# Reading the interface between a minibinder and VapC5

The starting design is a helical minibinder of 83 residues, with no reliably predicted position on its target, the ribonuclease VapC5 of Mycobacterium tuberculosis. Every structure and outcome here is computed, and none has been measured.

Target sequence: MSTTPAAGVLDTSVFIATESGRQLDEALIPDRVATTVVTLAELRVGVLAAATTDIRAQRLATLESVADMETLPVDDDAARMWARLRIHLAESGRRVRINDLWIAAVAASRALPVITQDDDFAALDGAASVEIIRV

Starting binder sequence: MSAAREEFERLAARYQRKMAGLGPAGKLEALREFLPQVKAILRRLAARHKAGKRTPQEAKDHGVIVANKLIIRSEIQKLEAQQ

Modelled complex:
Amino acid sequence: MSTTPAAGVLDTSVFIATESGRQLDEALIPDRVATTVVTLAELRVGVLAAATTDIRAQRLATLESVADMETLPVDDDAARMWARLRIHLAESGRRVRINDLWIAAVAASRALPVITQDDDFAALDGAASVEIIRV
Amino acid sequence: MSAAREEFERLAARYQRKMAGLGPAGKLEALREFLPQVKAILRRLAARHKAGKRTPQEAKDHGVIVANKLIIRSEIQKLEAQQ
């Protein structure tokens, strides 16, 4: 049995880390990867908000590379999972940013881990169907 | 550029040339040969980081190489789906 799952969902923080040169434990990233339309939206915001032409060009190159990857939609199964996770957080007194909750819901609805550097996902540790792999 | 980045760039150039003119099956095989070598470069950078020897330039180059590894994995996935 492999200790690394066969597939996983990369969140926005992974792509930002590669842009900025932040260390990733890339050995923990599964061989099969996908991202979400939520991450594409966040990367597009970064392009639109770029302060300089050089930064915008860098962010656009990232967005173009990520947009070519397998990208999971926010579908009905994700919406049902999102609602469960939101109630779980309310009952436990924990918080997660709205877009990170959507990413987690998309991944969990497909039984895939979220691959992230973002500590925001720690609030979901132990929630049913949620697996977080920190890289 | 760090030595790791120079090694990666030489390797990438070699595989770009190898894949020129190949059909999907040939490109898939070439990328399957390329990916382990990229992983080996990254393992050496990770070892330098763990030992506290990684320079700021190596940190920046590590990010570039990881980004390219993700692109290579994505391309392999697409080609495998095509057969």

Each variant makes one or more replacements in the binder and is compared with the running best, initially the starting design.

## Variant 1

Val66, Ala67 and Ser74 lie in the binder's third helix, with no dependable contacts to read. Say we make Val66 to Ser, Ala67 to Tyr and Ser74 to Asn. Gain, loss or no real change in binding?

Prediction: Loss. The binder's placement remains uncertain, so contacts cannot explain the result, and no single replacement can be blamed.

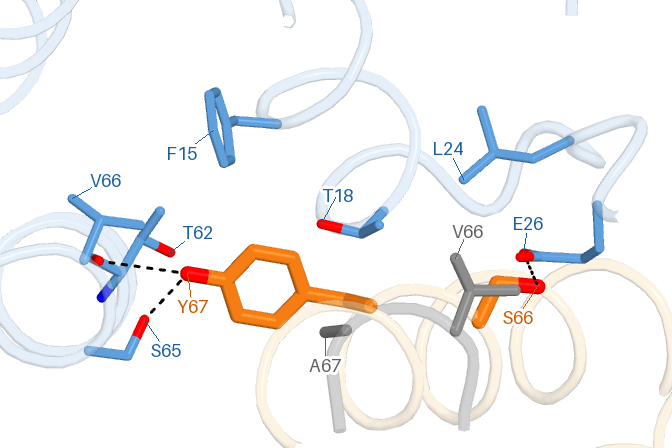
Ala67 to Tyr and Val66 to Ser, with old side chains in gray, new ones in orange and target residues, including Phe15, Thr18 and Glu26, in blue. The close-ups each come from a single predicted structure, whose polar contacts are dashed; a bond that most other predictions lack is treated as absent in the text.

## Variant 2

Val66 to Asn puts a polar amide at a third-helix position whose partners are unknown. Would dropping this variant mean missing a better binder?

Prediction: No, binding declines. There is still no trustworthy interface to inspect. Both serine and asparagine here appear in poorer designs, which may reflect a preference for a nonpolar side chain.

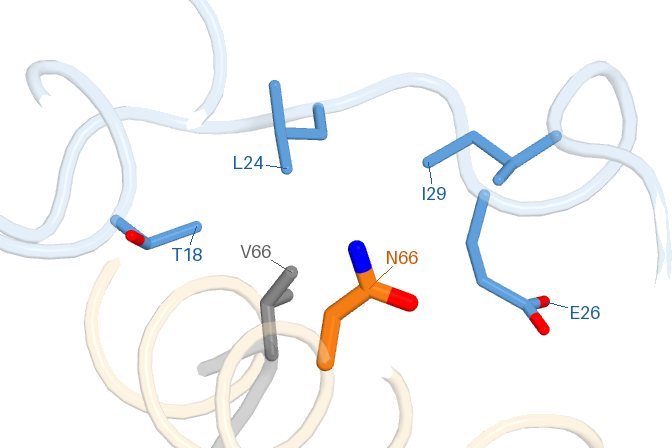
Val66 to Asn, with target Thr18, Leu24, Glu26 and Ile29.

## Variant 3

His49, in the binder's second helix, also has no assignable contacts. Is His49 to Tyr tolerated without loss of affinity?

Prediction: Yes, and affinity even improves. The binder now takes a definite position, with Tyr49 resting against target Gln23. The larger ring plausibly gives the glutamine a broader surface to lie on. Tyr49 is carried forward.

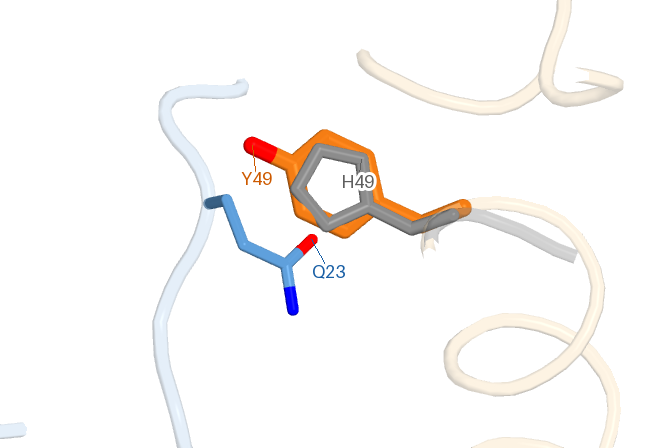
His49 to Tyr, with target Gln23.

## Variant 4

Binder Tyr49 rests on target Gln23, while in the third helix Ala59 grazes target Gly21 and Ile71 meets target Ser65. Say we make Tyr49 to Gln, Ala59 to Tyr and Ile71 to Ser. Does binding rise, fall or hold?

Prediction: No real change. Binder Gln49 and Ser71 hardly reach their partners, but Tyr59 now lies against target Gln23, so one tyrosine may substitute for the other. The running best stays as it is.

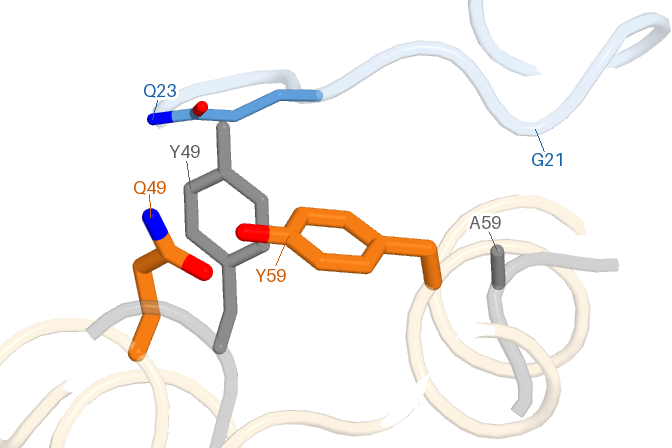
Ala59 to Tyr and Tyr49 to Gln, with target Gly21 and Gln23.

## Variant 5

Gln77, late in the binder's third helix, touches target Arg32 and hydrogen-bonds to the backbone of target Val33. Would skipping Gln77 to Phe mean missing a better binder?

Prediction: Yes, it binds better. The ring gives up the hydrogen bond but nestles among target Ala7, Arg32, Val33, Ala34, Glu70 and Leu112. Covering this partly nonpolar patch probably helps, as may a new salt bridge from binder Arg73 to target Glu26. Phe77 joins the running best.

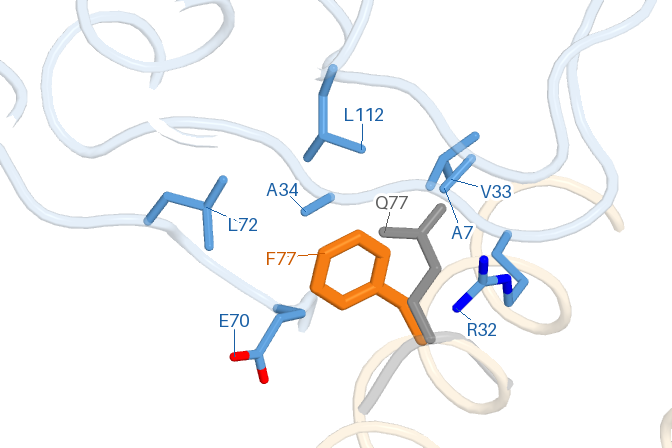
Gln77 to Phe, with the old binder overlaid on the new pose and target Ala7, Arg32, Val33 and Leu112 shown.

## Variant 6

Along the binder's third helix, Lys60 has no steady partner, Ala67 brushes target Thr18 and Phe77 covers the patch around target Val33. Are Lys60 to Gln, Ala67 to Phe and Phe77 to Gln tolerated together?

Prediction: No, affinity is lost. Gln60 hydrogen-bonds to the backbone of target Ser20, and Phe67 reaches target Phe15 and its neighbors. Gln77 forms hydrogen bonds but leaves target Ala7, Ala34 and Leu112. That lost packing may outweigh the additions, though this variant cannot separate the effects.

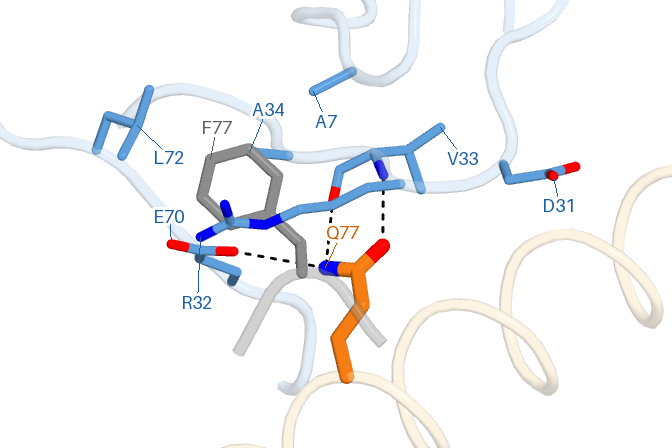
Phe77 to Gln, with target Ala7, Arg32, Val33, Ala34 and Glu70.

## Variant 7

Binder Ile76, in the third helix, leans on target Arg32. Say we introduce Ile76 to Lys. Gain, loss or no real change in binding?

Prediction: Loss. Lys76 forms a salt bridge with target Asp31 and still touches Arg32, but binder Leu35 parts from target Asp31, and binder Val66 from target Glu26. An exposed charge pair may be too little compensation for the disturbed packing.

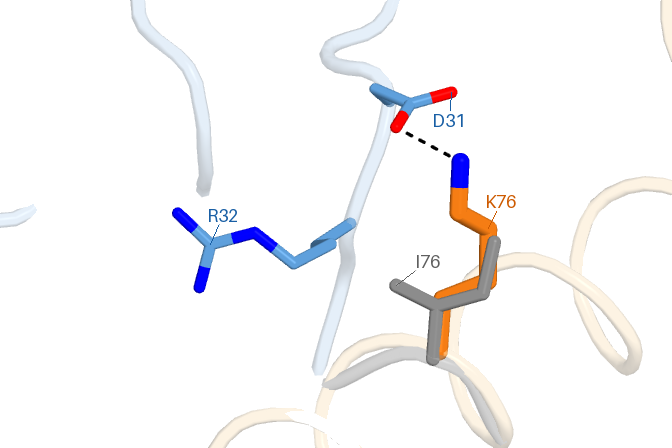
Ile76 to Lys, with target Asp31 and Arg32.

## Variant 8

Binder Ala67 skims target Thr18, and Ile76 meets target Arg32. Between them, Ser74 touches target Met69 and hydrogen-bonds to the backbone of target Glu70. Would discarding a variant with Ala67 to Tyr, Ser74 to Leu and Ile76 to Gln cost us a better binder?

Prediction: No, binding declines sharply. The binder can no longer be placed with confidence. Leucine may be too bulky for the serine's close approach, but any of the replacements could contribute.

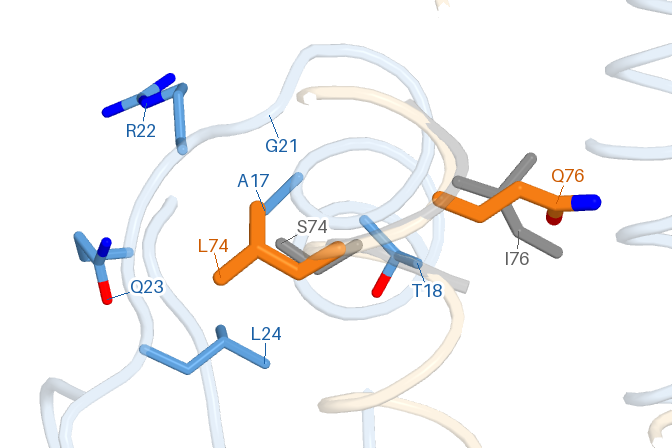
Ser74 to Leu and Ile76 to Gln, with the old binder overlaid on the new pose and target Thr18, Arg22, Gln23 and Leu24 shown.

## Variant 9

The methyl group of binder Ala67 only just reaches target Thr18. Is Ala67 to Phe, on its own, tolerated without loss of affinity?

Prediction: Yes, and affinity rises. The ring lies against target Phe15, Thr18, Ser65 and Val66. Binder Lys39 also gains a salt bridge with target Asp31, and binder Ile71 meets target Met69. The benefit could come from the local fit or from these wider adjustments. Phe67 is carried forward with Tyr49 and Phe77.

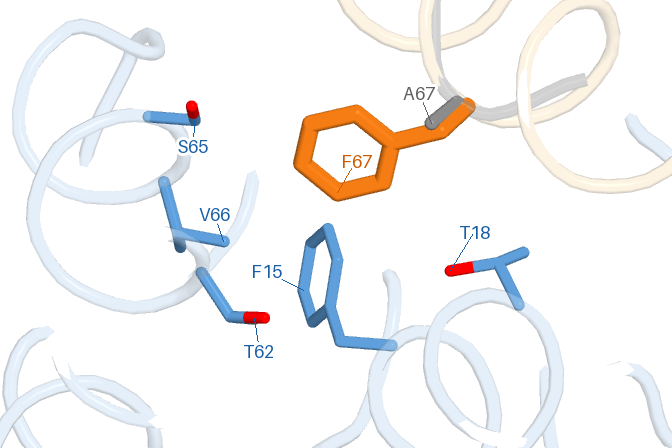
Ala67 to Phe, with target Phe15, Thr18, Ser65 and Val66.

## Variant 10

Binder Phe67 sits by target Phe15, Ile71 by target Met69, and Phe77 on the patch around target Val33. Say we combine Phe67 to Leu, Ile71 to Val and Phe77 to Gln. Is binding stronger, weaker or unchanged?

Prediction: Weaker. Leu67 still reaches target Phe15, and Val71 touches target Ser65 and Met69. Gln77 again trades broad packing for hydrogen bonds to target Val33 and Glu70. That trade may be costly in this setting, but its effect is not isolated.

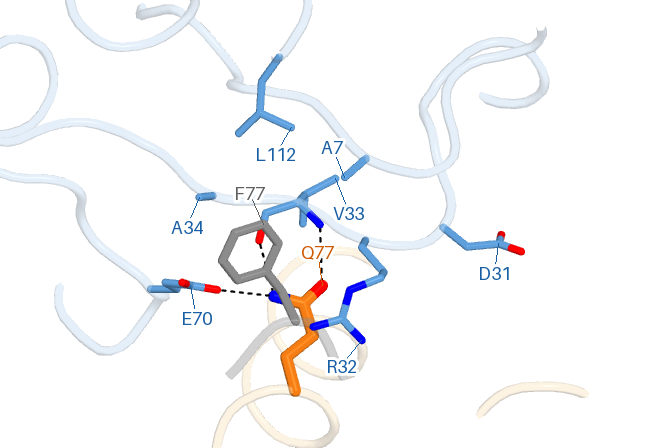
Phe77 to Gln, with target Ala7, Val33, Glu70 and Leu112.

## Variant 11

Phe67 to Ser puts a small hydroxyl side chain where the binder's ring meets target Phe15, Thr18, Ser65 and Val66. Would leaving it out mean missing a better binder?

Prediction: No, it binds about the same. Ser67 makes only glancing contact with target Ser65, and the contacts that binder Lys39 and Ile71 gained in variant 9 disappear. The contacts do not explain why serine matches phenylalanine when alanine does not. The running best keeps Phe67.

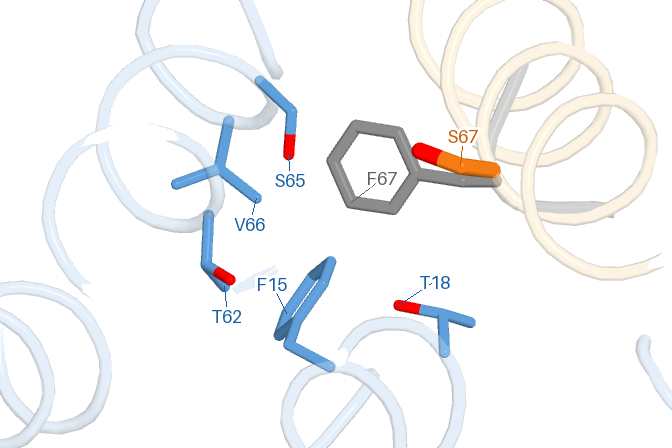
Phe67 to Ser, with target Phe15, Thr18, Ser65 and Val66.

## Variant 12

Binder Ser74 contacts target Met69 and Glu70, Ile76 contacts target Arg32, and Phe77 spans the surface around target Val33. Can the binder take Ser74 to Arg, Ile76 to Trp and Phe77 to Met without losing affinity?

Prediction: No, the loss is large. No dependable arrangement of the complex remains. As in variant 8, positions 74 and 76 change together, suggesting that this stretch is sensitive, perhaps to crowding.

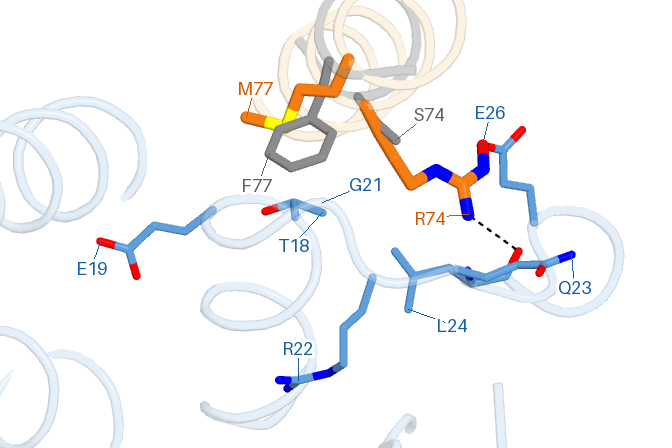
Phe77 to Met and Ser74 to Arg, with the old binder overlaid on the new pose and target Thr18, Arg22, Gln23 and Glu26 shown.

## Variant 13

In the binder's third helix, Val64 has no lasting contact and Phe77 covers its usual patch. Arg73 forms a salt bridge with target Glu26, hydrogen-bonds to the target backbone and lies along target Ile29, Asp31, Arg32 and Val33. Say we make Val64 to Ile, Arg73 to Ile and Phe77 to Gln. Gain, loss or no real change?

Prediction: Gain. Ile64 grazes target Thr18, Ile73 rests on target Asp31, and Gln77 hydrogen-bonds to target Glu70 and the Val33 backbone. Binder Lys69 picks up a hydrogen bond to the backbone of target Glu26.

With so much contact surrendered, the gain has no obvious explanation. Isoleucine may cost less to bury and immobilize than arginine, but no replacement can be credited alone. All three are carried forward.

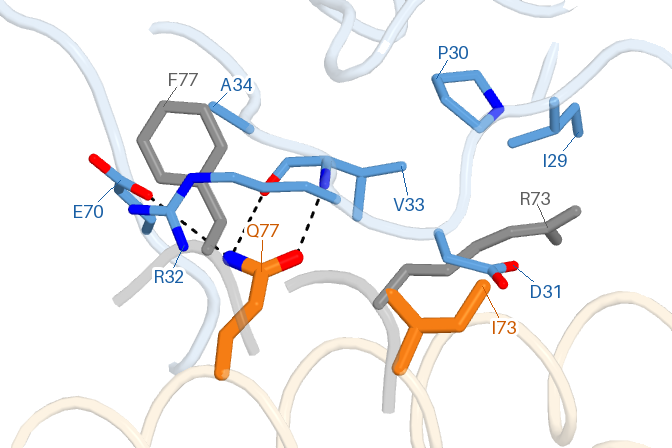
Arg73 to Ile and Phe77 to Gln, with target Ile29, Asp31, Arg32, Val33 and Glu70.

## Variant 14

Binder Phe67 now touches target Phe15, Thr18, Thr62, Ser65 and Val66. Would passing over Phe67 to Arg mean missing a better binder?

Prediction: No, binding is about level. Arg67 lies along target Thr62 and Ser65 and hydrogen-bonds to that threonine. Together with the serine result, this suggests that the site accepts polar side chains as well as a ring. Phe67 stays.

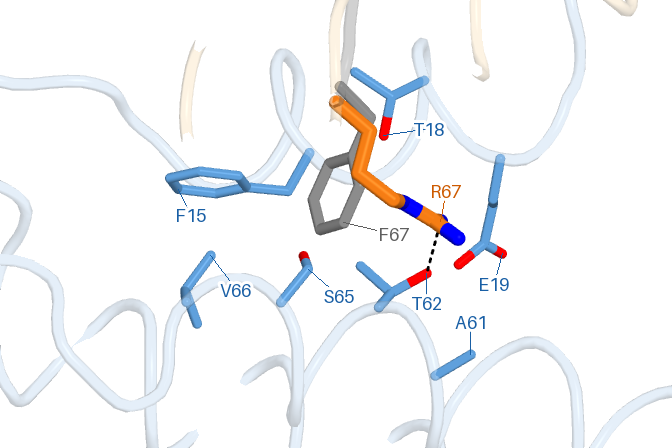
Phe67 to Arg, with target Phe15, Thr18, Thr62 and Ser65.

## Variant 15

In the running best, binder Ser74 sits against target Met69. Is Ser74 to Lys tolerated without loss of affinity?

Prediction: No, affinity falls. Lys74 keeps that contact and adds a salt bridge with target Asp68 and a hydrogen bond to the backbone of target Ser65. However, binder Phe67 leaves target Phe15, and binder Gln77 loses its bond to target Glu70. The longer side chain may shift the helix, which fits the poorer showing of every variant that enlarges position 74.

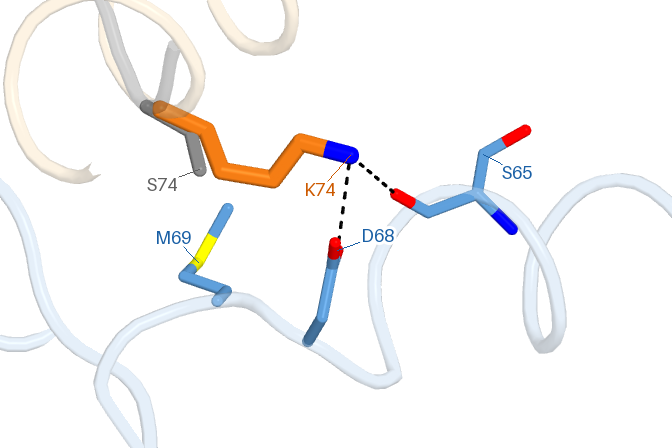
Ser74 to Lys, with target Ser65, Asp68 and Met69.

## Variant 16

Glu75, in the binder's third helix, lies near target Asp68, which is also negative. Say we introduce Glu75 to Arg. Gain, loss or no real change in binding?

Prediction: No real change. The pairing of like charges is gone, but Arg75 finds no steady partner. Water may already screen the repulsion, leaving little to gain. Glu75 stays.

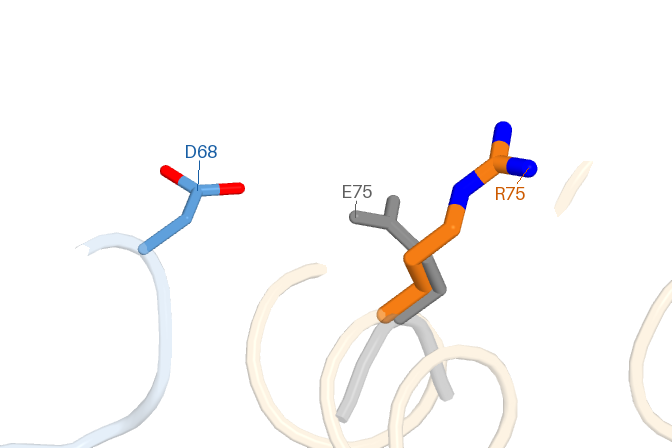
Glu75 to Arg, with target Asp68.

## The overall best and what VapC5 wants

Variant 13 is the overall best, with a confidently modelled interface and far better predicted binding than the start. It carries His49 to Tyr, Val64 to Ile, Ala67 to Phe and Arg73 to Ile, while position 77 has returned to glutamine.

Final binder sequence: MSAAREEFERLAARYQRKMAGLGPAGKLEALREFLPQVKAILRRLAARYKAGKRTPQEAKDHGIIVFNKLIIISEIQKLEAQQ

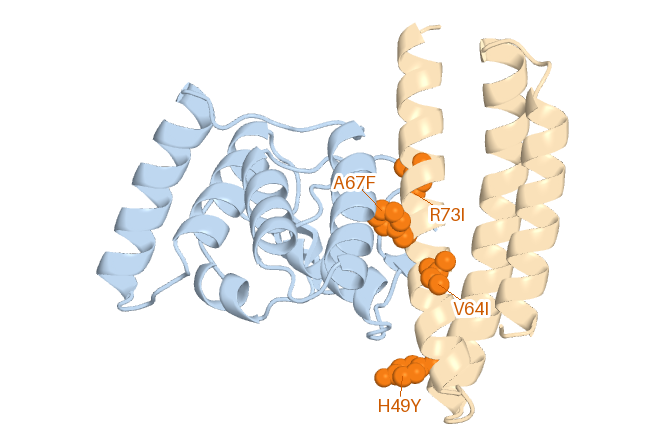
The whole final complex, with the target in pale blue, the binder in pale orange and side chains that differ from the start as orange spheres.

The binder's third helix carries most of the modelled interface. Its Val66, Phe67 and Leu70 cover a surface that includes target Leu10, Phe15, Thr18 and Ile29. Around them, binder Lys39, Lys69 and Lys78 pair with target Asp31, Glu26 and Asp68, respectively, although neither these lysines nor Leu70 is tested by replacement.

The predictions favor a tyrosine against target Gln23, supplied here by binder position 49, along with nonpolar side chains at 66 and 76 and a small serine at 74. At 67, phenylalanine beats alanine, yet serine and arginine do about as well as the ring. Position 77 depends on its setting: phenylalanine is preferred alongside Arg73, while glutamine serves in the best design alongside Ile64 and Ile73.

The predictions argue against enlarging position 74, putting a polar residue at 66, or placing lysine at 76. At both 74 and 76, a new salt bridge comes with lost contacts elsewhere and weaker predicted binding, so each added contact is best weighed against what happens to the rest of the interface.